Scientist: The target is a type III secretion system chaperone from the Telluria group: MEQTDDRDEGAALDGTPAAAARLLAELAELAGQQHAGTPVLELMVGEIVTFASVAHDTASLTVTARLPPCGQSGYLPAGVALQDRLGRDGIECRWHADEGCYVAVRSVALATLRDERSLMDAILDTADAARDWHAQLTAGRGPAA

The starting design is a 63-residue minibinder: PPRAALERFLRRRGMPVVRELPSEDEGSYTAVVRHRDEVWVARAYPDGTIRIDRLLPADSLRR

The two are predicted to dock like this:
Amino acid sequence: MEQTDDRDEGAALDGTPAAAARLLAELAELAGQQHAGTPVLELMVGEIVTFASVAHDTASLTVTARLPPCGQSGYLPAGVALQDRLGRDGIECRWHADEGCYVAVRSVALATLRDERSLMDAILDTADAARDWHAQLTAGRGPAA
Amino acid sequence: PPRAALERFLRRRGMPVVRELPSEDEGSYTAVVRHRDEVWVARAYPDGTIRIDRLLPADSLRR
Repeated sequence: MEQTDDRDEGAALDGTPAAAARLLAELAELAGQQHAGTPVLELMVGEIVTFASVAHDTASLTVTARLPPCGQSGYLPAGVALQDRLGRDGIECRWHADEGCYVAVRSVALATLRDERSLMDAILDTADAARDWHAQLTAGRGPAA
Repeated sequence: PPRAALERFLRRRGMPVVRELPSEDEGSYTAVVRHRDEVWVARAYPDGTIRIDRLLPADSLRR
């Protein structure tokens, strides 16, 4: 049975949750992060606190980027249009009233992450997209928005 | 070249590499580096851009 693609040539990761989780655990340990269960890696990308973990059941990397608080309500018509754009990039963005901020979530299939750099790229790219989205949201949110 | 540029940048700042994140693509270079008590992800891109992003310590996970 050849369910795995033989084209996984030379990559440090083999597309499995276990390999990705080991990498996240290694990086977290280097940073002095301690976890009682599933490995979670936390980064600061600019102002964006970013989390990465492995979703074993879907064999995916889950990246969560917490945007800076954006005011009292946070809901704006421009925000809806930008959410559609993020959705086309595979990012779900939701308003969290309790924290007064948007949270962007992206799931990336582990099978597409062929080496350790690509996994880190997925994390950083998600945070960058959230940061760019936030910048556009706040620029369009001026006094008239 | 991205790798050499990053290695010079890191050496000048006293940021030793503690782990590489290898790839078959040699157009960029990514490594985990240490600076004092902080750990960072450092990347060099083909266009000469270098970025560093901080891995957060355990205190930051107390939420």

What does the site look like?

Colleague: The target offers a hydrophobic patch around Leu30, Leu43, Met120 and Leu124, a strand edge at Glu42 and Met44, and a largely acidic rim that also carries Arg117. Every structure and binding effect here comes from prediction, not from a laboratory test.

Scientist: The binder's Ser28 hydrogen-bonds to target Arg117, and its Leu55 rests on target Ala31 and Leu43. Good or bad for binding: glutamine in place of Ser28 and arginine in place of Leu55?

Colleague: Bad, with predicted binding far weaker than for the start, our running best. No reliable bound arrangement emerges. Putting a charge against hydrophobic residues is a plausible cause, though either replacement could contribute.

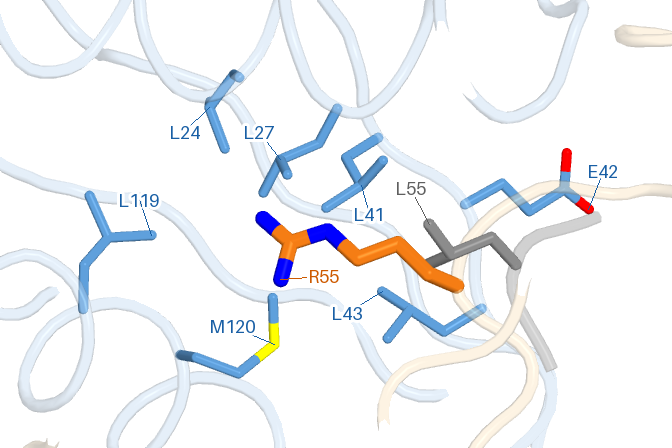
Arginine in place of Leu55, overlaid on the earlier pose near target Leu27 and Leu43, with the old side chain gray, the new orange and target residues blue. Here and below, any dashes link polar atoms that lie close in one sampled model; the text goes by what most predictions agree on, which may be fewer bonds.

Scientist: Binder Val39 touches target Ala31, while binder Arg51 meets target Leu124 and pairs with Asp128, near Arg131. Does serine in place of Val39, with valine in place of Arg51, hurt binding?

Colleague: Yes, predicted binding suffers greatly. The binder's placement becomes uncertain, perhaps because a nonpolar contact and a salt bridge go together.

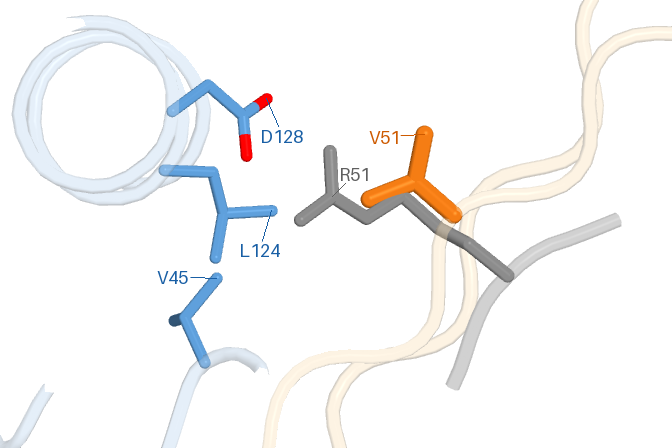
Valine in place of Arg51, overlaid near target Leu124 and Asp128.

Scientist: Binder Arg19 lies on target Leu30 and forms salt bridges with Glu26 and Glu116; binder Arg54 shares a backbone hydrogen bond with target Met44. Do isoleucine in place of Arg19 and phenylalanine in place of Arg54 gain affinity?

Colleague: No, predicted affinity falls sharply, leaving no dependable complex. Isoleucine cannot pair with those glutamates, which may contribute.

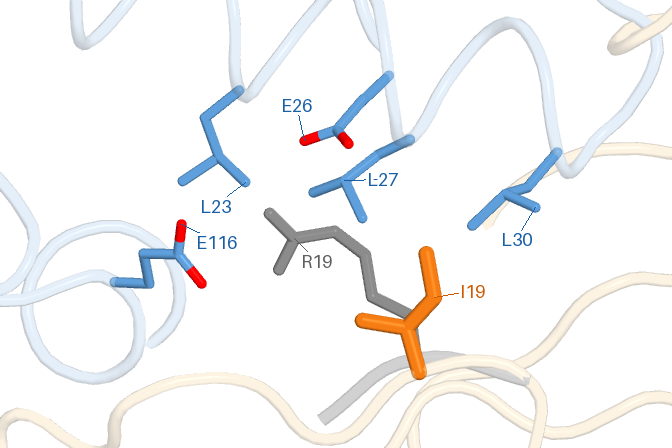
Isoleucine in place of Arg19, overlaid near target Glu26 and Glu116.

Scientist: Binder Val32 grazes target Leu27 and Leu30. Say what glutamate in place of both Val32 and Arg54, the partner of target Met44, does to the interaction.

Colleague: It loosens the modelled interaction greatly, with no clear docking. Added negative charge probably suits neither those leucines nor the target's Glu42.

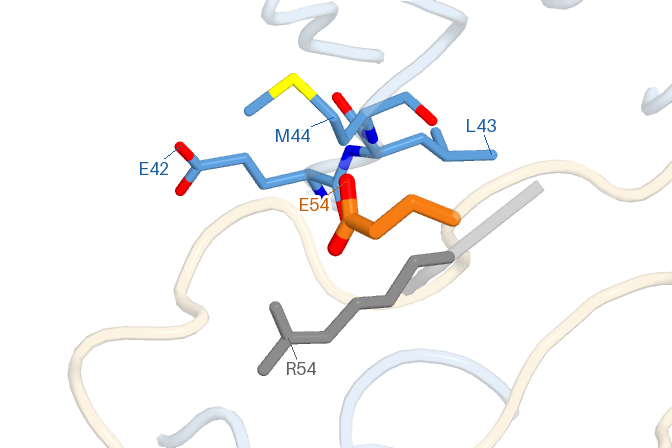
Glutamate in place of Arg54, overlaid near target Glu42 and Met44.

Scientist: Returning to the hydrogen bonds with target Arg117 and Met44, rate leucine in place of Ser28 plus isoleucine in place of Arg54 as positive, negative or null for affinity.

Colleague: Strongly negative, by prediction. Both bonds disappear: Leu28 leans on target Arg117, and Ile54 only brushes target Leu43 and Met44. Binder Asp25 also loses its salt bridge, so weaker polar anchoring is a likely reason.

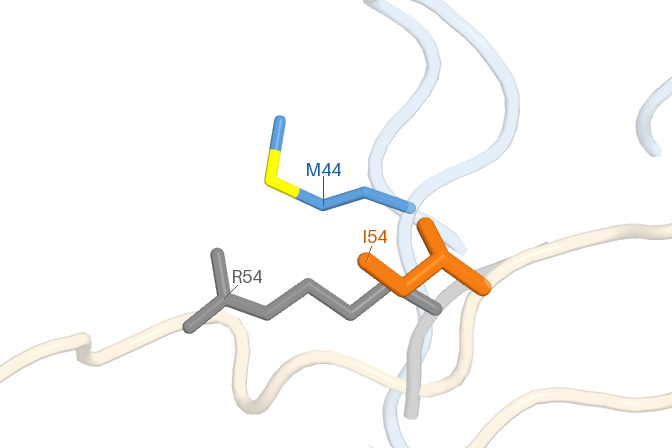
Isoleucine in place of Arg54, beside target Met44.

Scientist: Binder Thr30 touches target Arg117, and binder Arg19 bridges the two glutamates. Is weaker binding expected with glutamine in place of Arg19 and isoleucine in place of Thr30?

Colleague: Yes, far weaker binding is predicted, without a trustworthy placement. Glutamine is polar but neutral, so the missing charge may matter.

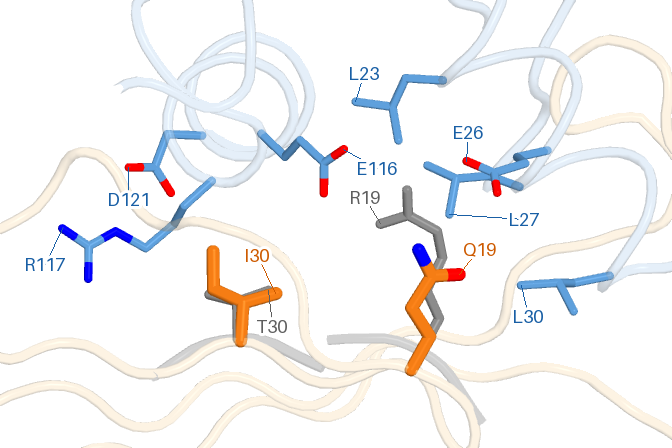
Glutamine in place of Arg19 and isoleucine in place of Thr30, overlaid near target Glu26, Glu116 and Arg117.

Scientist: Binder Ser23 hydrogen-bonds to target Asp115 and Arg117, and binder Arg51 pairs with target Asp128. Good or bad: glycine in place of Ser23 and phenylalanine in place of Arg51?

Colleague: Neither; predicted binding is similar, and the running best stays. Gly23 skims its former partners, Phe51 has no lasting contact, and binder Asp25 and Ser28 release target Arg117. These bonds seem dispensable here.

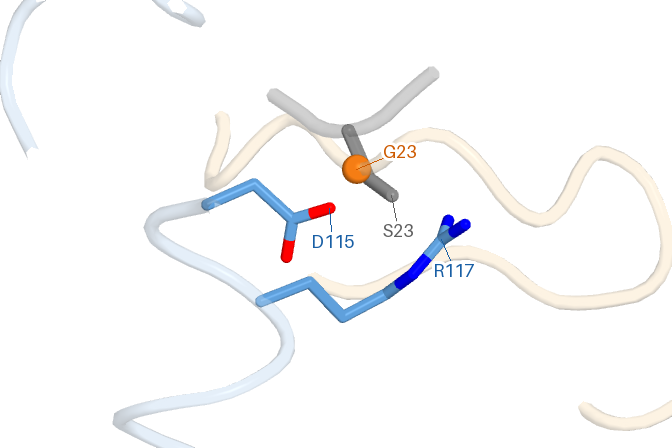
Glycine in place of Ser23, beside target Asp115 and Arg117.

Scientist: Binder Leu56 lies along target Glu42 to Met44, its backbone bonding to Gln33 and Glu42. Does isoleucine in place of Leu56, with glutamine in place of the salt-bridging Arg19, hurt binding?

Colleague: Yes, severely in the prediction, which settles on no clear complex. Every variant lacking Arg19 so far fares poorly, suggesting its charge matters, though none isolates it.

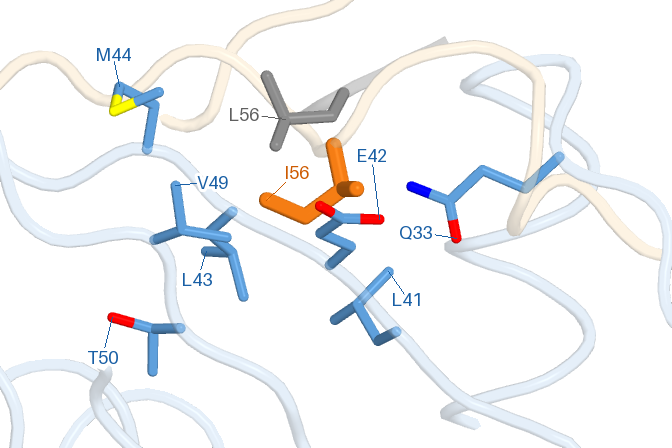
Isoleucine in place of Leu56, overlaid near target Gln33, Glu42 and Met44.

Scientist: Binder Val41 sits against target Met120, while binder Arg63 has no regular partner. Do glutamate in place of Val41 and histidine in place of Arg63 raise affinity?

Colleague: No, computed affinity drops steeply, and the docking is uncertain. The likelier cause is burying a carboxylate against the hydrophobic patch, away from water.

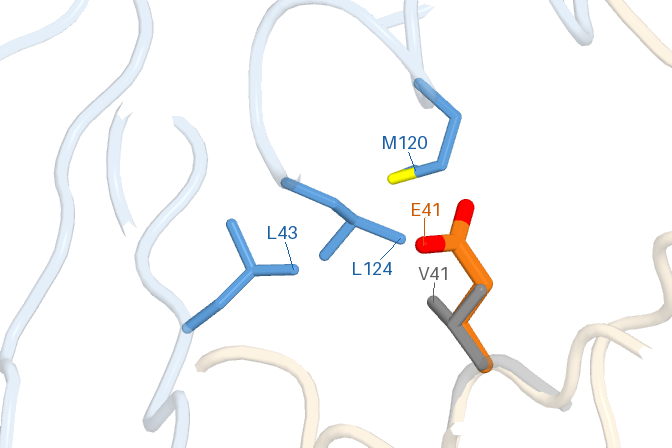
Glutamate in place of Val41, overlaid near target Met120 and Leu124.

Scientist: Binder Asp25 pairs with target Arg117, and binder Asp53 touches target Val45 and Leu124. Say what tyrosine in place of Asp25 and valine in place of Asp53 do.

Colleague: They loosen the predicted interaction. Tyr25 only grazes target Asp115 and Arg117, while Val53 adds target Leu43 to its neighbours. The extra packing apparently cannot make up for losing the aspartates.

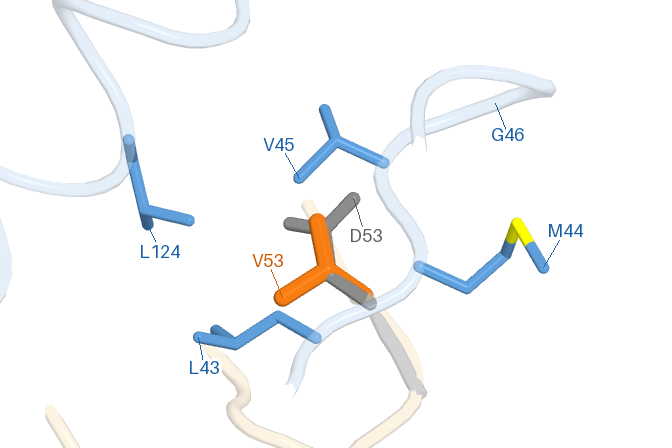
Valine in place of Asp53, beside target Leu43, Val45 and Leu124.

Scientist: Binder Arg54 bonds to target Met44, and binder Leu55 covers target Ala31 and Leu43. Rate tyrosine in place of Arg54 with valine in place of Leu55.

Colleague: Very negative for predicted affinity, with no convincing bound structure. Valine may be too short for leucine's space. Arg54 may matter too, although its backbone bond does not explain a side-chain preference.

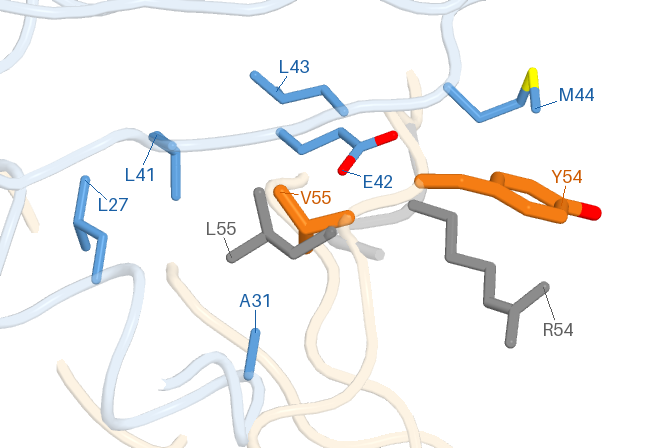
Tyrosine in place of Arg54 and valine in place of Leu55, overlaid near target Ala31, Leu43 and Met44.

Scientist: Binder Val41 meets target Met120, and binder Asp53 meets target Val45 and Leu124. Is weaker binding expected with tryptophan in place of Val41 and methionine in place of Asp53?

Colleague: Yes, weaker binding is predicted. Both reach more hydrophobic residues, including target Ile123, but binder Leu21 leaves target Met120 and binder Ser23 loses its hydrogen bonds. The bulk may displace that loop.

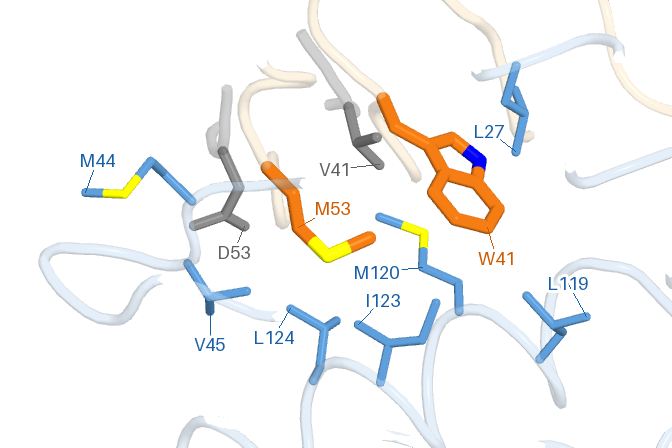
Tryptophan in place of Val41 and methionine in place of Asp53, beside target Met120, Ile123 and Leu124.

Scientist: Binder Leu21 and Pro22 both touch target Glu116, and the leucine also reaches Met120. Good or bad: asparagine in place of Leu21 and glutamate in place of Pro22?

Colleague: Bad, by a wide predicted margin. The binder finds no definite seat, plausibly because its loop loses nonpolar packing and rigidity while bringing an acid toward target Glu116.

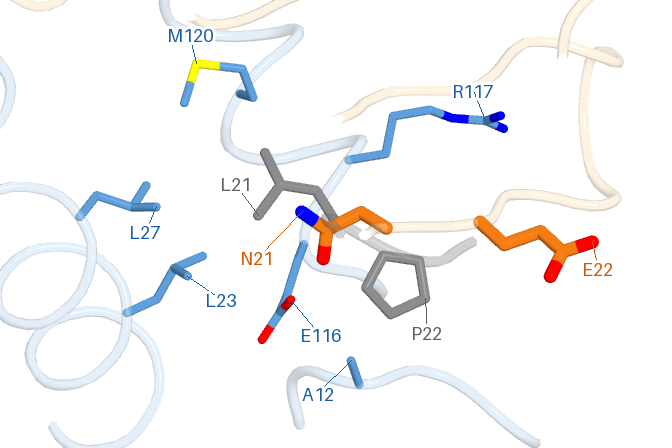
Asparagine in place of Leu21 and glutamate in place of Pro22, overlaid near target Glu116 and Met120.

Scientist: Binder Ser60 has no stable contact, unlike Asp53 on target Val45 and Leu124. Does methionine in place of Asp53, with lysine in place of Ser60, hurt binding?

Colleague: Yes, it hurts modelled binding. Met53 keeps the same neighbours and Lys60 finds none, but binder Ala58 loses its backbone bond to target Gly32. The contacts do not show which replacement is responsible.

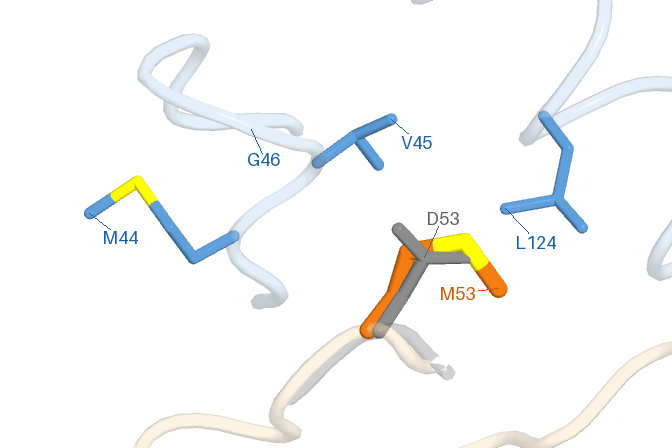
Methionine in place of Asp53, beside target Val45 and Leu124.

Scientist: Binder Val18 brushes target Leu30, and binder Ser28 bonds to target Arg117. Do isoleucine in place of Val18 and arginine in place of Ser28 gain affinity?

Colleague: Yes, predicted affinity improves, and both carry forward into the running best. Ile18 still only brushes target Leu30. Arg28 bonds to target Arg117 through a backbone group and forms salt bridges with Asp121 and Asp125, while binder Arg43 gives up Asp121. Matching that acidic pair probably helps, though the replacements are not separated.

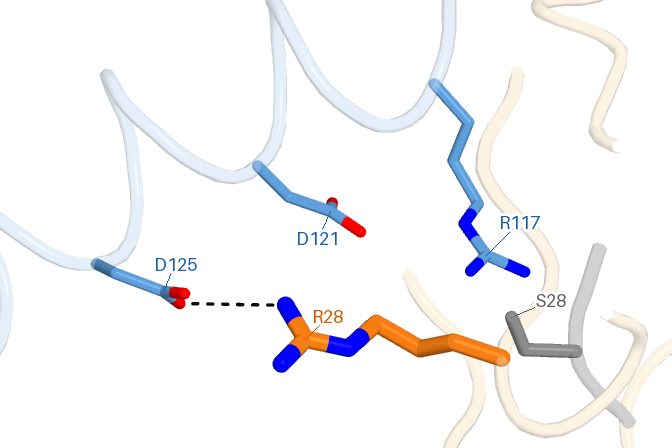
Arginine in place of Ser28, beside target Arg117, Asp121 and Asp125.

Scientist: In this running best, binder Arg51 pairs with target Asp128, and binder Asp53 touches target Val45. Say what glutamine in place of Arg51 and serine in place of Asp53 do.

Colleague: They loosen the computed interaction. Gln51 hydrogen-bonds to target Asp128 and Ser53 retains target Val45, but binder Val41 leaves target Leu124. Since an earlier variant tolerates losing Arg51, suspicion falls more on losing Asp53.

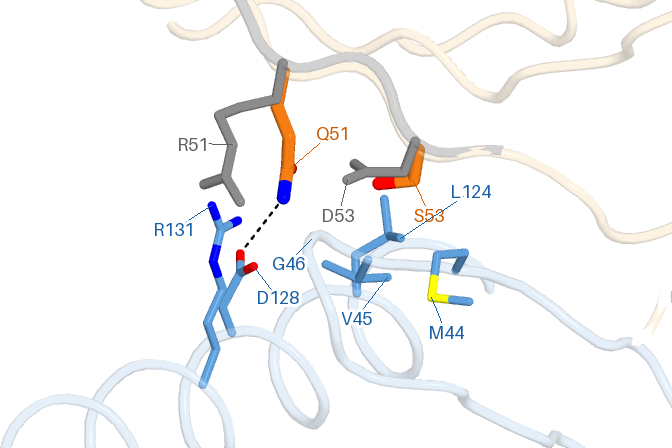
Glutamine in place of Arg51 and serine in place of Asp53, beside target Val45 and Asp128.

Scientist: Binder Pro22 now touches target Ala11 and Glu116 and shares a backbone bond with Arg117; binder Ala58 bonds to target Gly32 and touches Gln33. Rate aspartate in place of Pro22 with isoleucine in place of Ala58.

Colleague: Negative, most likely, for predicted affinity. Asp22 sits near the like-charged target Glu9, and Ile58 shifts to target Gln34. Repulsion and the loss of both backbone bonds could explain it.

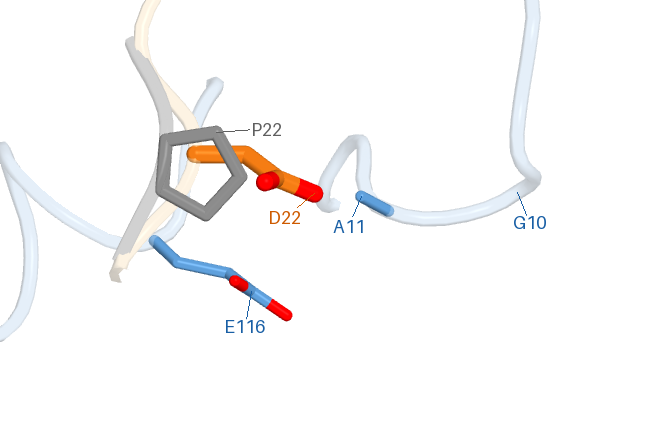
Aspartate in place of Pro22, beside target Ala11 and Glu116.

Scientist: Binder Leu21 contacts target Glu116, Arg117 and Met120; binder Leu55 contacts target Ala31 and Leu43. Is weaker binding expected with aspartate in place of each leucine?

Colleague: Yes, much weaker binding is predicted, with no reliable arrangement. Short, charged side chains presumably cannot cover the hydrophobic patch as leucines do.

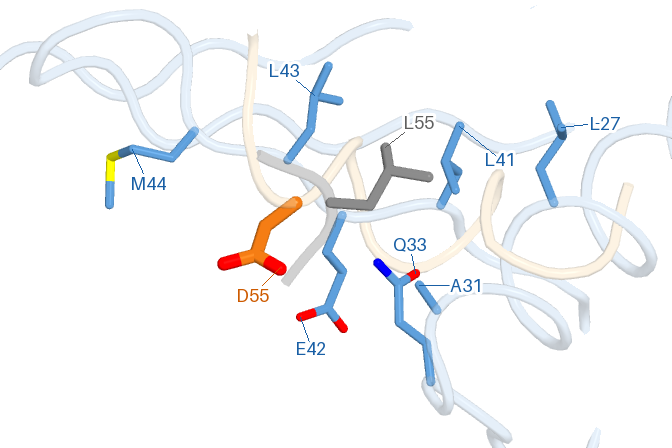
Aspartate in place of Leu55, overlaid near target Ala31 and Leu43.

Scientist: Binder Glu24 has a backbone bond to target Asp115, and binder Leu56 lines the target's strand, bonding to Glu42 and Gln33. Good or bad: arginine in place of Glu24 and proline in place of Leu56?

Colleague: Good, by prediction, and this becomes the running best. Arg24 keeps the backbone bond. Pro56, lacking an amide hydrogen, loses the bond to target Glu42 but retains the packing and the Gln33 bond. Binder Leu21 trades target Arg117 for Leu27. Arginine may suit the acidic surroundings, and proline may stiffen its loop; neither is isolated.

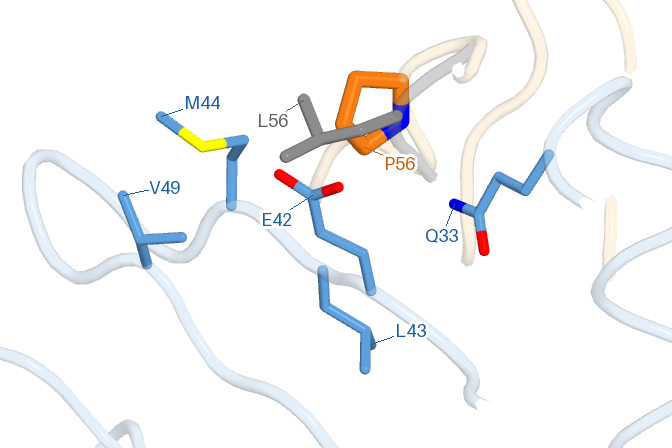
Proline in place of Leu56, beside target Gln33, Glu42 and Met44.

Scientist: Which design is best overall?

Colleague: That one, carrying Ile18, Arg24, Arg28 and Pro56. Its interface is confidently modelled, and it is predicted to bind far better than the start: PPRAALERFLRRRGMPVIRELPSRDEGRYTAVVRHRDEVWVARAYPDGTIRIDRLPPADSLRR

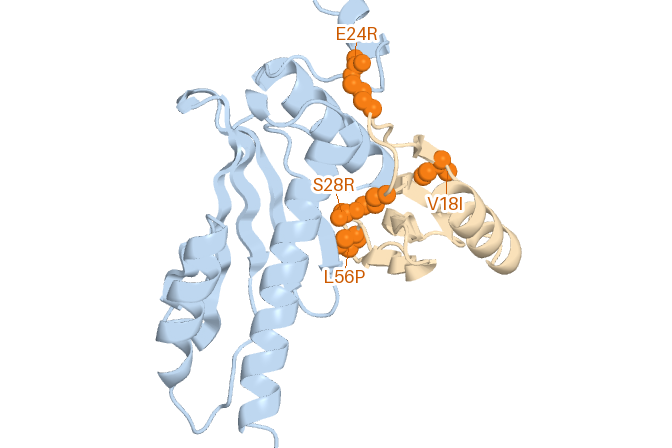
The final complex, with the target pale blue, the binder pale orange and side chains that differ from the start as orange spheres.

Scientist: What does this target want from a binder?

Colleague: With replacements made in pairs, single-position lessons are inferences. The predictions favor moderately sized nonpolar side chains at binder Leu21, Val39, Val41 and Leu55, covering the hydrophobic patch. Around them, they favor arginine at binder position 19 for target Glu26 and Glu116, at 28 for target Asp121 and Asp125, and possibly at 24.

They also favor keeping the binder's Pro22, Arg54 and Ala58, which pair with the target's backbone, and its Asp53, for reasons the contacts leave unclear. Proline fits at binder position 56, while 23 and 51 show some tolerance. They disfavor charges on the hydrophobic patch, acids facing the acidic rim, and bulk that adds packing at the expense of existing hydrogen bonds.